Substitutions in an antibody Fv against a CCAAT-binding factor domain-containing protein

The target was a bilaterian CCAAT-binding factor domain-containing protein, possibly just one domain of it.

Target sequence: MVKFNTAVQALMLLFQVMDSQQTVSDRYYVALYRKLLDPGLSQCSKQGMFLNLLYKSLKVDVVARRVKAFVKRLLQVSCEQGPTFACGALFLVSEVMKSKPGLKLLLQDNEKLSAGGRLVQFLGHCRQM

Starting Fv: VH: EVQLVESGGGLVQPGGSLRLSCAASGFTFNDDDDHWVRQAPGKGLEWVGWIIPESGKTDYADSVKGRFTISADTSKNTAYLQMNSLRAEDTAVYYCAREEKGLDYWGQGTLVTVSS VL: DIQMTQSPSSLSASVGDRVTITCRASQDIIDYLAWYQQKPGKAPKLLIYSADDLESGVPSRFSGSGSGTDFTLTISSLQPEDFATYYCQQDFSSNVTFGQGTKVEIK

Structure prediction before any mutation:
């Protein structure tokens, strides 16, 4: 909780330093991915700060296959979170897709499941908020 | 059906240059990576580099950086590997491969021999 | 660069045996690991991606496991057509790297 928020703030600082030097490392992305999987995310009062960090980090990542994997895991994690996080995650994905069209194939692969299942309900909740 | 066909391999002297082509059919180049991977005779696989065809972004293995250049012509659905300052250790079968989940699609390979 | 180390470099086994090949990454790659099979004179074939996801059309006797730095490919009951060289590969980093390969020979 406090430890989760402190770790995110440290990653934000680290990202800004590395991005300014155009040297954002693989180890940074490992740390970021592990925070996405951290149980503290569900209890974090500043999930928006974390989503914003994800957005900035994925936009500058030159490794497109890594971005696809992050997006896939983000959507999986979002199924386990509340509606506010889930809406933020969908907005994040839509913004990243503007510069990385290959991500549309990932969403198309899930369309059959989403048409009859959880993603359709999820999008409905997002529109109500 | 997805197909990748390499061409342009052959015999070349050390210090020479050669350009390989990878013609793709059954899909359109997009933001997915196209890779070049080589295999010296009797040896393992060595990644050479990738390109994102739409943006032109690339990266290379240290062993070829500065000597090899990957490019793509999306209108011809073709990727290229320009090899300069060739050395004997560049002798290999060169594959192009398309990434979706991993390197899902591979060409048959084209042999490059660097010898006096 | 992230180094990928496979073990063993070669092995001999009989049809029906359970075969295990390991792959170690020099740093944490989460689950960004793929396994390939290559037969002599042929291009490699993707078997497993994301450490444990089986590619379409690959027999279920193949399975992958692991995360972080230590990964395993298992063939639960070796068949004559499984004679090949197997490679692991990380694609977490911008610079992709392969393991040195494991040659599986059938007695």
């Amino acid at each position: 909780m406090v430890k989760f928020n402190t770790a995110v703030q440290a990653l934000m600082l680290l990202f800004q330093v590395m991005d300014s030097q155009q040297t954002v490392s693989d180890r940074y992305y490992v740390a970021l991915y592990r925070k996405l999987l951290d149980p503290g995310l569900s209890q974090c009062s500043k999930q928006g700060m974390f989503l914003n960090l994800l957005y900035k980090s994925l936009k500058v990542d030159v490794v497109a296959r890594r971005v696809k994997a992050f997006v896939k895991r983000l959507l999986q994690v979002s199924c386990e979170q509340g509606p506010t996080f889930a809406c933020g995650a969908l907005f994040l994905v839509s913004e990243v897709m503007k510069s990385k069209p290959g991500l549309k194939l990932l969403l198309q692969d899930n369309e059959k499941l989403s048409a009859g299942g959880r993603l359709v309900q999820f999008l409905g909740h997002c529109r109500q908020m | 059906e997805v197909q990748l066909v390499e061409s342009g391999g052959g015999l070349v002297q050390p210090g020479g240059s050669l350009r390989l082509s990878c013609a793709a059919s059954g899909f359109t180049f997009n933001d997915d990576d196209d890779h070049w991977v080589r295999q010296a005779p009797g040896k393992g696989l060595e990644w050479v580099g990738w390109i994102i065809p739409e943006s032109g972004k690339t990266d290379y293995a240290d062993s070829v950086k500065g000597r090899f250049t990957i490019s793509a012509d999306t209108s011809k659905n073709t990727a290229y590997l320009q090899m300069n300052s060739l050395r004997a250790e560049d002798t290999a079968v060169y594959y192009c491969a398309r990434e979706e989940k991993g390197l899902d699609y591979w060409g048959q390979g084209t042999l490059v021999t660097v010898s006096s | 660069d992230i180094q990928m180390t496979q073990s063993p470099s070669s092995l001999s086994a009989s049809v029906g045996d359970r075969v295990t090949i390991t792959c170690r990454a020099s740093q944490d790659i989460i689950d960004y690991l793929a396994w390939y099979q290559q037969k002599p004179g042929k291009a490699p074939k993707l078997l497993i991606y994301s450490a444990d996801d089986l590619e379409s059309g690959v027999p279920s006797r193949f399975s992958g496991s692991g995360s972080g730095t230590d990964f395993t490919l298992t063939i639960s009951s070796l068949q004559p057509e499984d004679f090949a060289t197997y490679y692991c590969q990380q694609d977490f980093s911008s610079n992709v790297t392969f393991g040195q390969g494991t040659k599986v020979e059938i007695k």

The site was mostly helical, spanning target residues from Asp26 to Leu37 and Ala64 to Arg73, plus Pro101 and Gly102, with Val62 and Val63 in a loop. None of these antibodies was made or assayed, so all structures and outcomes are computed predictions.

HC and LC mark the antibody's heavy and light chains, each numbered sequentially, and unprefixed residues in contact descriptions belong to the target. The parent is the best design at each point. Initially that was the starting Fv, which the modelling could not place reliably.

1. Computationally, the mutant carrying HC Trp50→Tyr bound less favorably than the parent. The substitution put a smaller, more polar aromatic in CDR-H2. Neither version had a dependable pose, so contacts could not explain the drop.

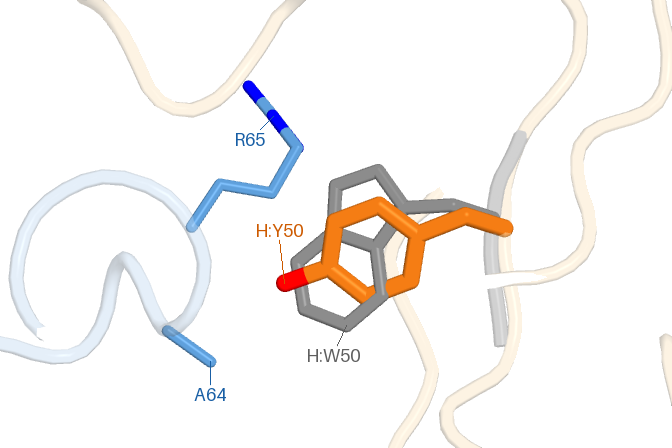
HC Trp50→Tyr near target Ala64 and Arg65, with the old binder laid onto the new pose, the old side chain gray, the new one orange and target residues blue. Each close-up shows one of several predicted models, with close polar atoms joined by dashes; the text counts only contacts that most of the models share.

2. For HC Ile52→Pro, the predicted binding outlook was neutral. Proline restricts the backbone, but this CDR-H2 change left the Fv's placement uncertain, and the parent was kept.

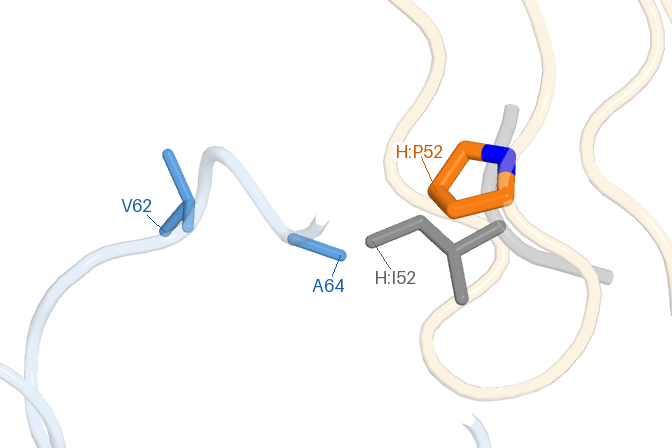
HC Ile52→Pro with target Val62 and Ala64.

3. The HC Asp31→Glu mutant matched the parent in predicted binding. It lengthened a CDR-H1 side chain while keeping the charge, yielded no trustworthy pose and was not retained.

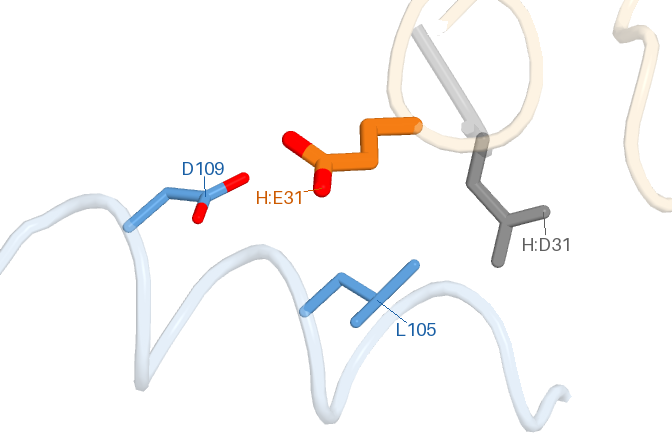
HC Asp31→Glu near target Leu105 and Asp109, with the old binder laid onto the new pose.

4. The modelled effect of LC Asp28→Phe was a reduction in binding relative to the parent. A small CDR-L1 acid became a bulky hydrophobe, but with both poses unresolved, no particular contact could be blamed.

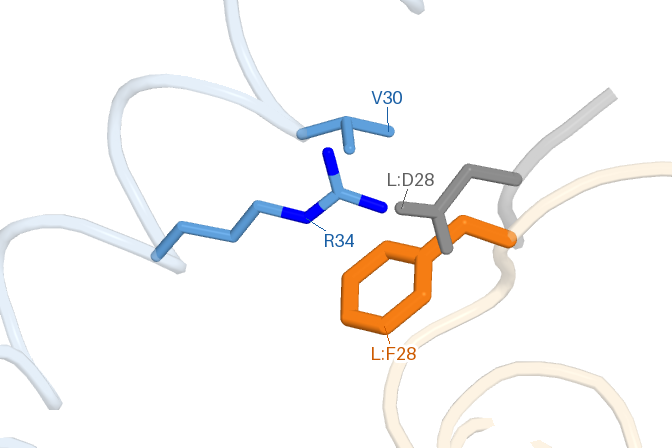
LC Asp28→Phe with target Val30 and Arg34.

5. The predicted affinity of LC Val96→Tyr came out behind the parent's. The ring added considerable bulk to CDR-L3. Whether it crowded anything was unclear, since docking remained uncertain.

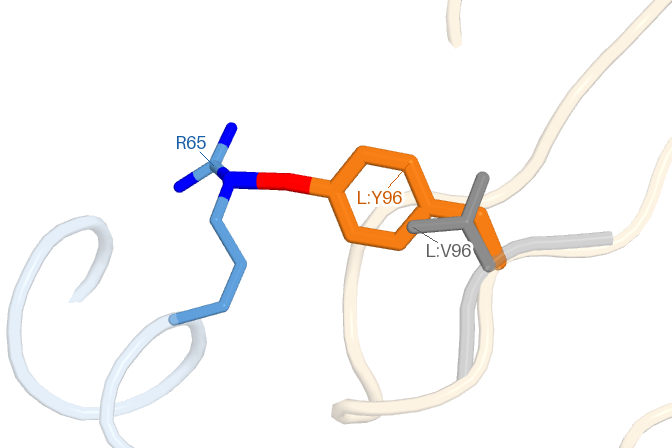
LC Val96→Tyr near target Arg65, with the old binder laid onto the new pose.

6. In the modelled complex, LC Asp28→Glu bound less favorably than the parent. Again there was no reliable pose. Since both Phe and Glu fell short here, Asp's small size may have mattered, and negative charge alone was apparently insufficient.

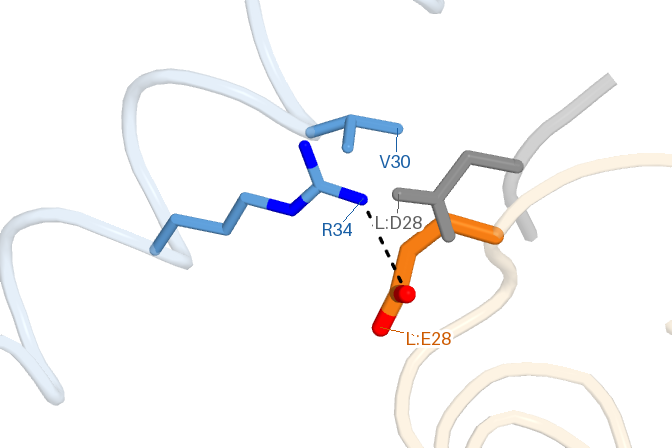
LC Asp28→Glu with target Val30 and Arg34.

7. By calculation, the Fv with LC Phe92→Asp bound worse than the parent. This traded a CDR-L3 aromatic ring for a short, charged group, with neither structure settled enough to interpret.

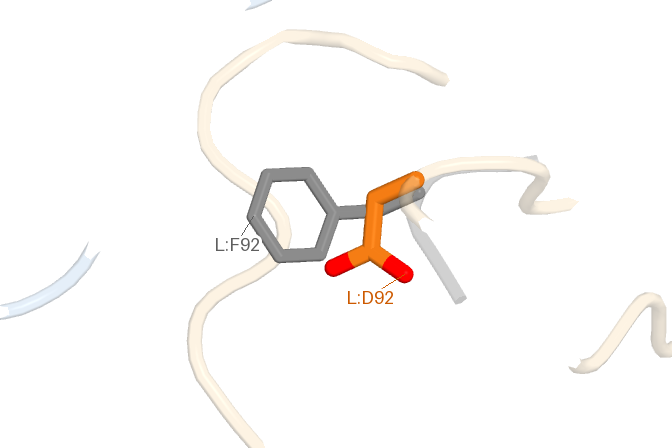
LC Phe92→Asp, with the old binder laid onto the new pose and no target residue close enough to draw.

8. HC Lys57→Val had a neutral outlook for predicted binding. Removing this positive charge from CDR-H2 did not establish a pose, and the parent stayed.

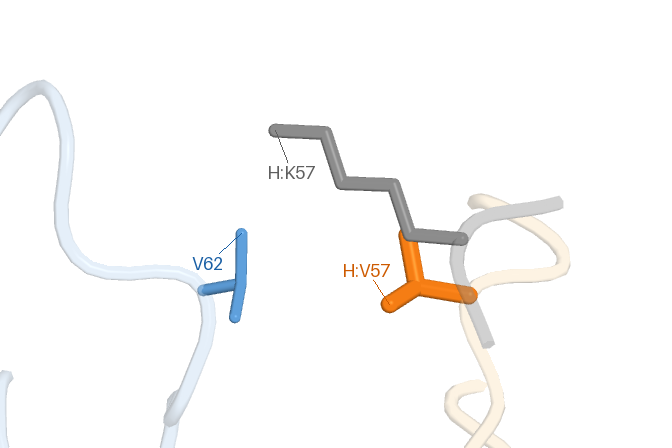
HC Lys57→Val with target Val62.

9. LC Phe92→Val underperformed the parent in predicted binding. No firm contacts were available, but taken with the Asp mutant, this suggested that the position needed more nonpolar bulk than a short side chain offered.

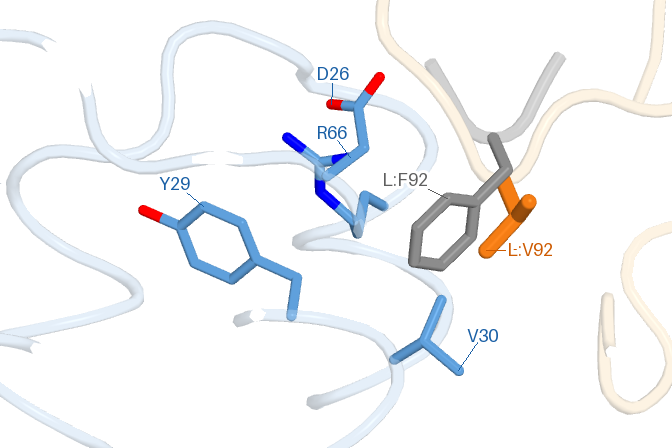
LC Phe92→Val with target Asp26, Tyr29, Val30 and Arg66.

10. The computed effect of HC Glu99→Tyr was a large improvement in binding over the parent. The Fv now had a credible pose, with the new CDR-H3 tyrosine lying against Arg65. An aromatic ring can shelter arginine's aliphatic stem and interact with its flat, charged head, which may have anchored the complex in a way the flexible glutamate did not. This mutant became the parent.

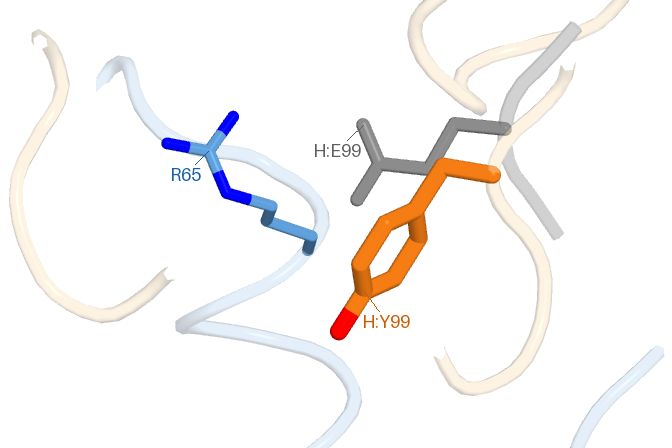
HC Glu99→Tyr with target Arg65.

11. The predicted affinity of LC Phe92→Leu came out about even with the parent's. Phe had rested against Asp26, Tyr29, Val30 and Arg66. Leu kept the Val30 contact and the hydrogen bond from its own backbone to Arg66, while neighboring LC Ser93 lost its hydrogen bond to Asp26. A sizeable aliphatic group apparently sufficed despite the reduced packing, but Phe was retained.

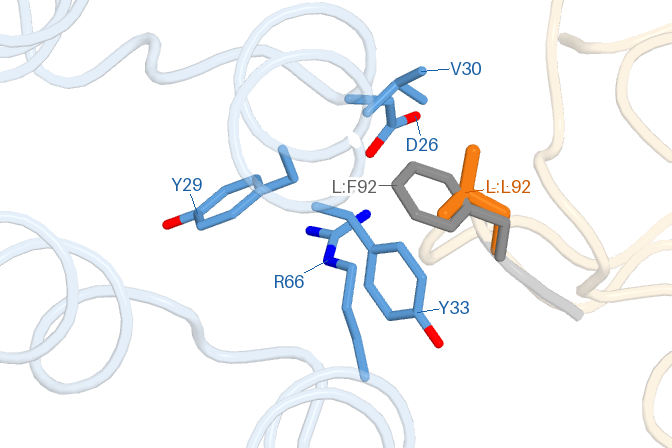
LC Phe92→Leu with target Asp26, Tyr29, Val30, Tyr33 and Arg66.

12. In the model, HC Ile52→Tyr bound more favorably than the parent. Ile had only grazed Val62 and Ala64, whereas Tyr sat against Ala64 and hydrogen-bonded to the Gly102 backbone. HC Asp31 also gained a backbone hydrogen bond to Lys68, and HC Glu54 settled against Gly102. The longer, hydroxyl-tipped side chain probably bridged a gap that Ile left open. The substitution was carried forward.

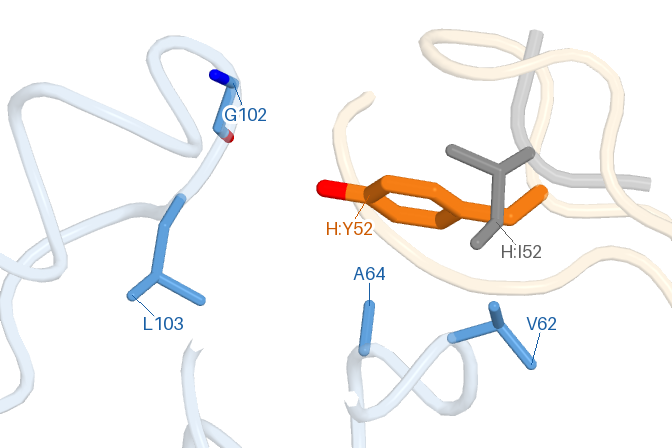
HC Ile52→Tyr with target Val62, Ala64, Gly102 and Leu103.

13. Computationally, the mutant carrying LC Ile29→Val bound better than the parent. Neither side chain at this CDR-L1 position touched the target consistently. The contact gained was on the other chain, where HC Asp33 came to rest against Arg65. Trimming a methyl group may have subtly reseated the Fv, though the contacts did not show how. This became the new parent.

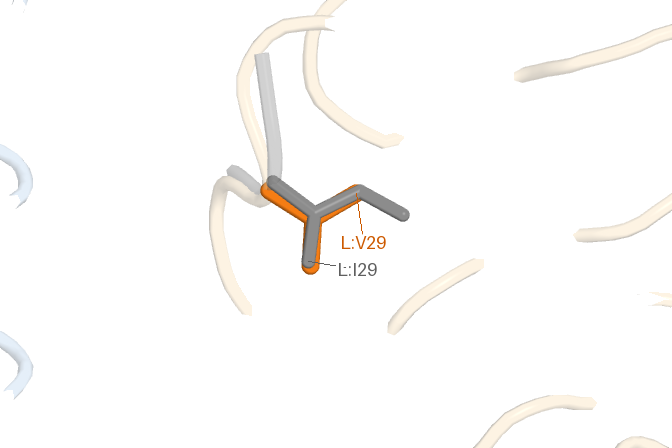
LC Ile29→Val, with no target residue close enough to draw.

14. The binding forecast for LC Tyr32→Phe was neutral. The CDR-L1 ring still lay against Tyr33 and Ala69, but removing its hydroxyl cost the hydrogen bond to Tyr33. Elsewhere, LC Ser93 gained a hydrogen bond to Asp26 and LC Phe92 lost touch with Phe70. The hydroxyl seemed dispensable, although the parent kept it.

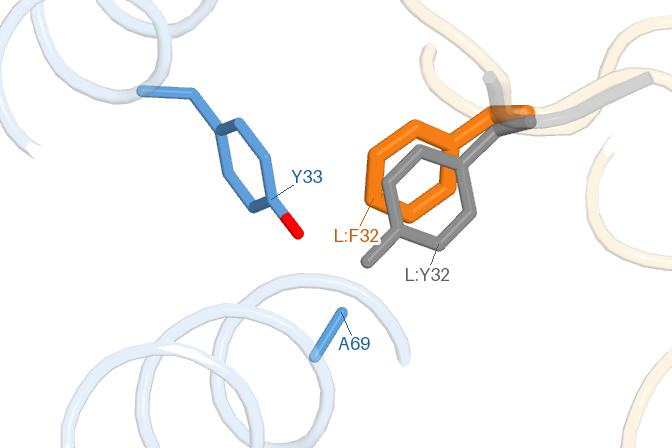
LC Tyr32→Phe with target Tyr33 and Ala69.

15. HC Glu54→Ala was predicted to bind on a par with the parent. Both side chains at this CDR-H2 position contacted Pro101, and in the mutant HC Tyr52 gained a hydrogen bond to the Pro101 backbone. Simple contact with the proline evidently required no carboxylate. The parent was unchanged.

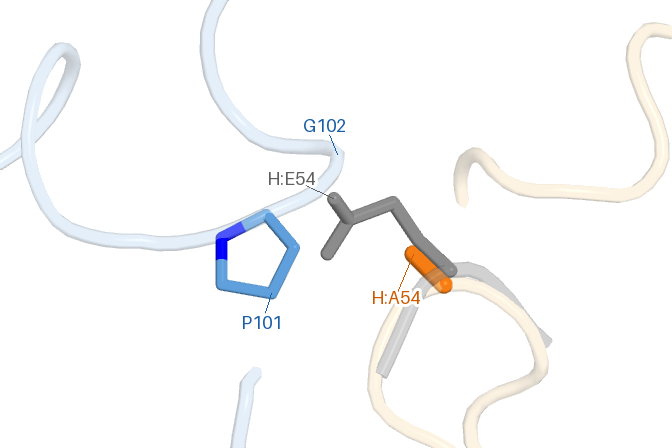
HC Glu54→Ala with target Pro101 and Gly102.

16. The predicted effect of LC Phe92→Asp, now on the current parent, was a large reduction in binding. Phe had nestled among Tyr29, Val30, Tyr33, Arg66 and Phe70, with its backbone hydrogen-bonded to Arg66. With Asp, the Fv could no longer be placed reliably. This largely nonpolar patch probably needed a substantial hydrophobe, consistent with Leu being tolerated and Val falling short earlier. Phe stayed.

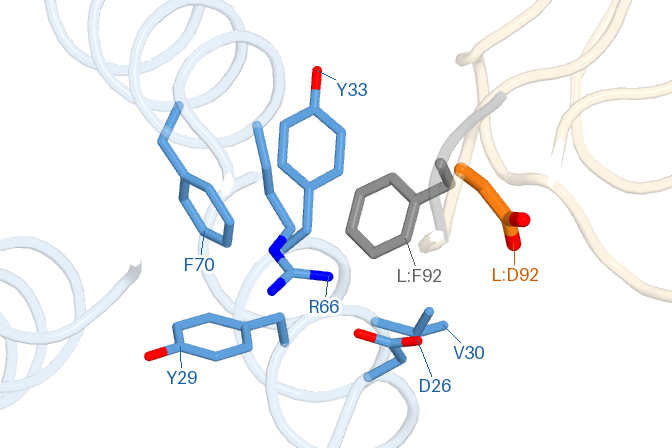
LC Phe92→Asp with target Asp26, Tyr29, Val30, Tyr33, Arg66 and Phe70.

17. The computed affinity of LC Tyr32→Met came out level with the parent's. Met gave up the packing and hydrogen bond with Tyr33, kept Ala69, and reached Arg65 and Arg66. LC Asp31 picked up a hydrogen bond to Tyr33, LC Asp53 a salt bridge to Lys72, and HC Glu100 a backbone hydrogen bond to Lys68. Meanwhile HC Asp31 lost its backbone bond to Lys68, HC Asp33 its packing against Arg65, and HC Trp50 its contact with Val63. These shifts seemingly cancelled, and the substitution was not kept.

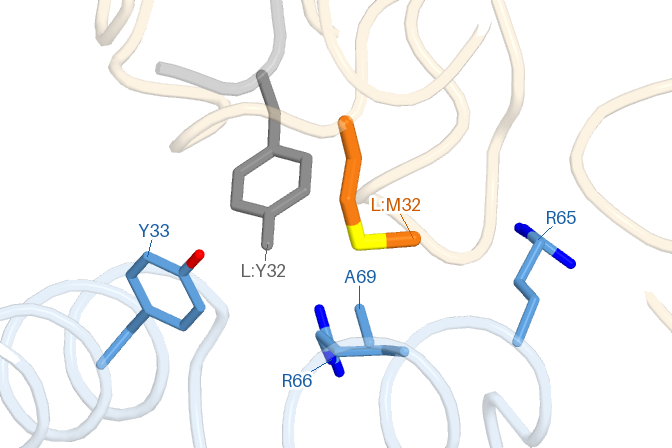
LC Tyr32→Met with target Tyr33, Arg65, Arg66 and Ala69.

The best design overall was mutant 13, combining HC Glu99→Tyr, HC Ile52→Tyr and LC Ile29→Val. It was predicted to bind far better than the starting Fv, with a well-defined interface.

Final Fv: VH: EVQLVESGGGLVQPGGSLRLSCAASGFTFNDDDDHWVRQAPGKGLEWVGWIYPESGKTDYADSVKGRFTISADTSKNTAYLQMNSLRAEDTAVYYCARYEKGLDYWGQGTLVTVSS VL: DIQMTQSPSSLSASVGDRVTITCRASQDVIDYLAWYQQKPGKAPKLLIYSADDLESGVPSRFSGSGSGTDFTLTISSLQPEDFATYYCQQDFSSNVTFGQGTKVEIK

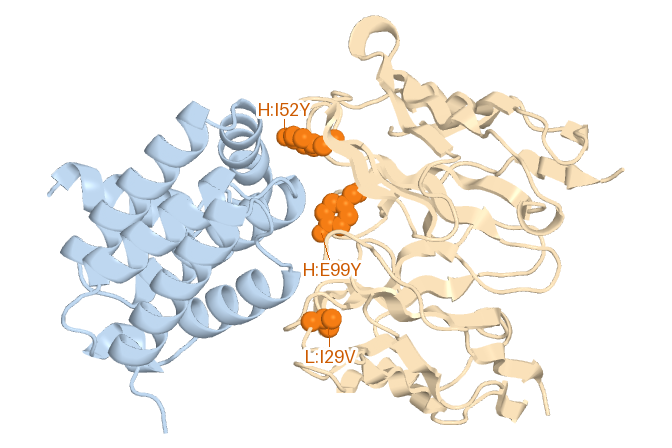
The final complex, with the target pale blue, the binder pale orange and side chains that differ from the start as orange spheres.

So what did this target want? The predictions favored an aromatic against Arg65, supplied by HC Tyr99. That arginine was a hub, also forming a salt bridge with HC Asp33 and hydrogen bonds with the backbone of LC Asp91, Ser93 and Ser94. They also favored a large hydrophobe at LC 92, Phe or Leu, facing the patch around Val30. At HC 52 they favored Tyr against Ala64, though its hydrogen bond to Gly102 did not persist in the final model. Val was preferred to Ile at LC 29, presumably through an indirect effect.

Short acids met the surrounding positive charges: HC Asp32 paired with Lys68, LC Asp28 with Arg34, and LC Asp31 with Arg73. LC Ile30 added packing against Val30, Tyr33 and Arg34. Of these positions, only LC 28 was varied. There was latitude at LC 32, where Tyr, Phe and Met all covered Ala69, and at HC 54, where Ala served as well as Glu.

Above all, the predictions argued against Asp at LC 92. More tentatively, because the comparisons lacked reliable poses, they disfavored Val at LC 92, Phe or Glu at LC 28, and Tyr at HC 50 or LC 96.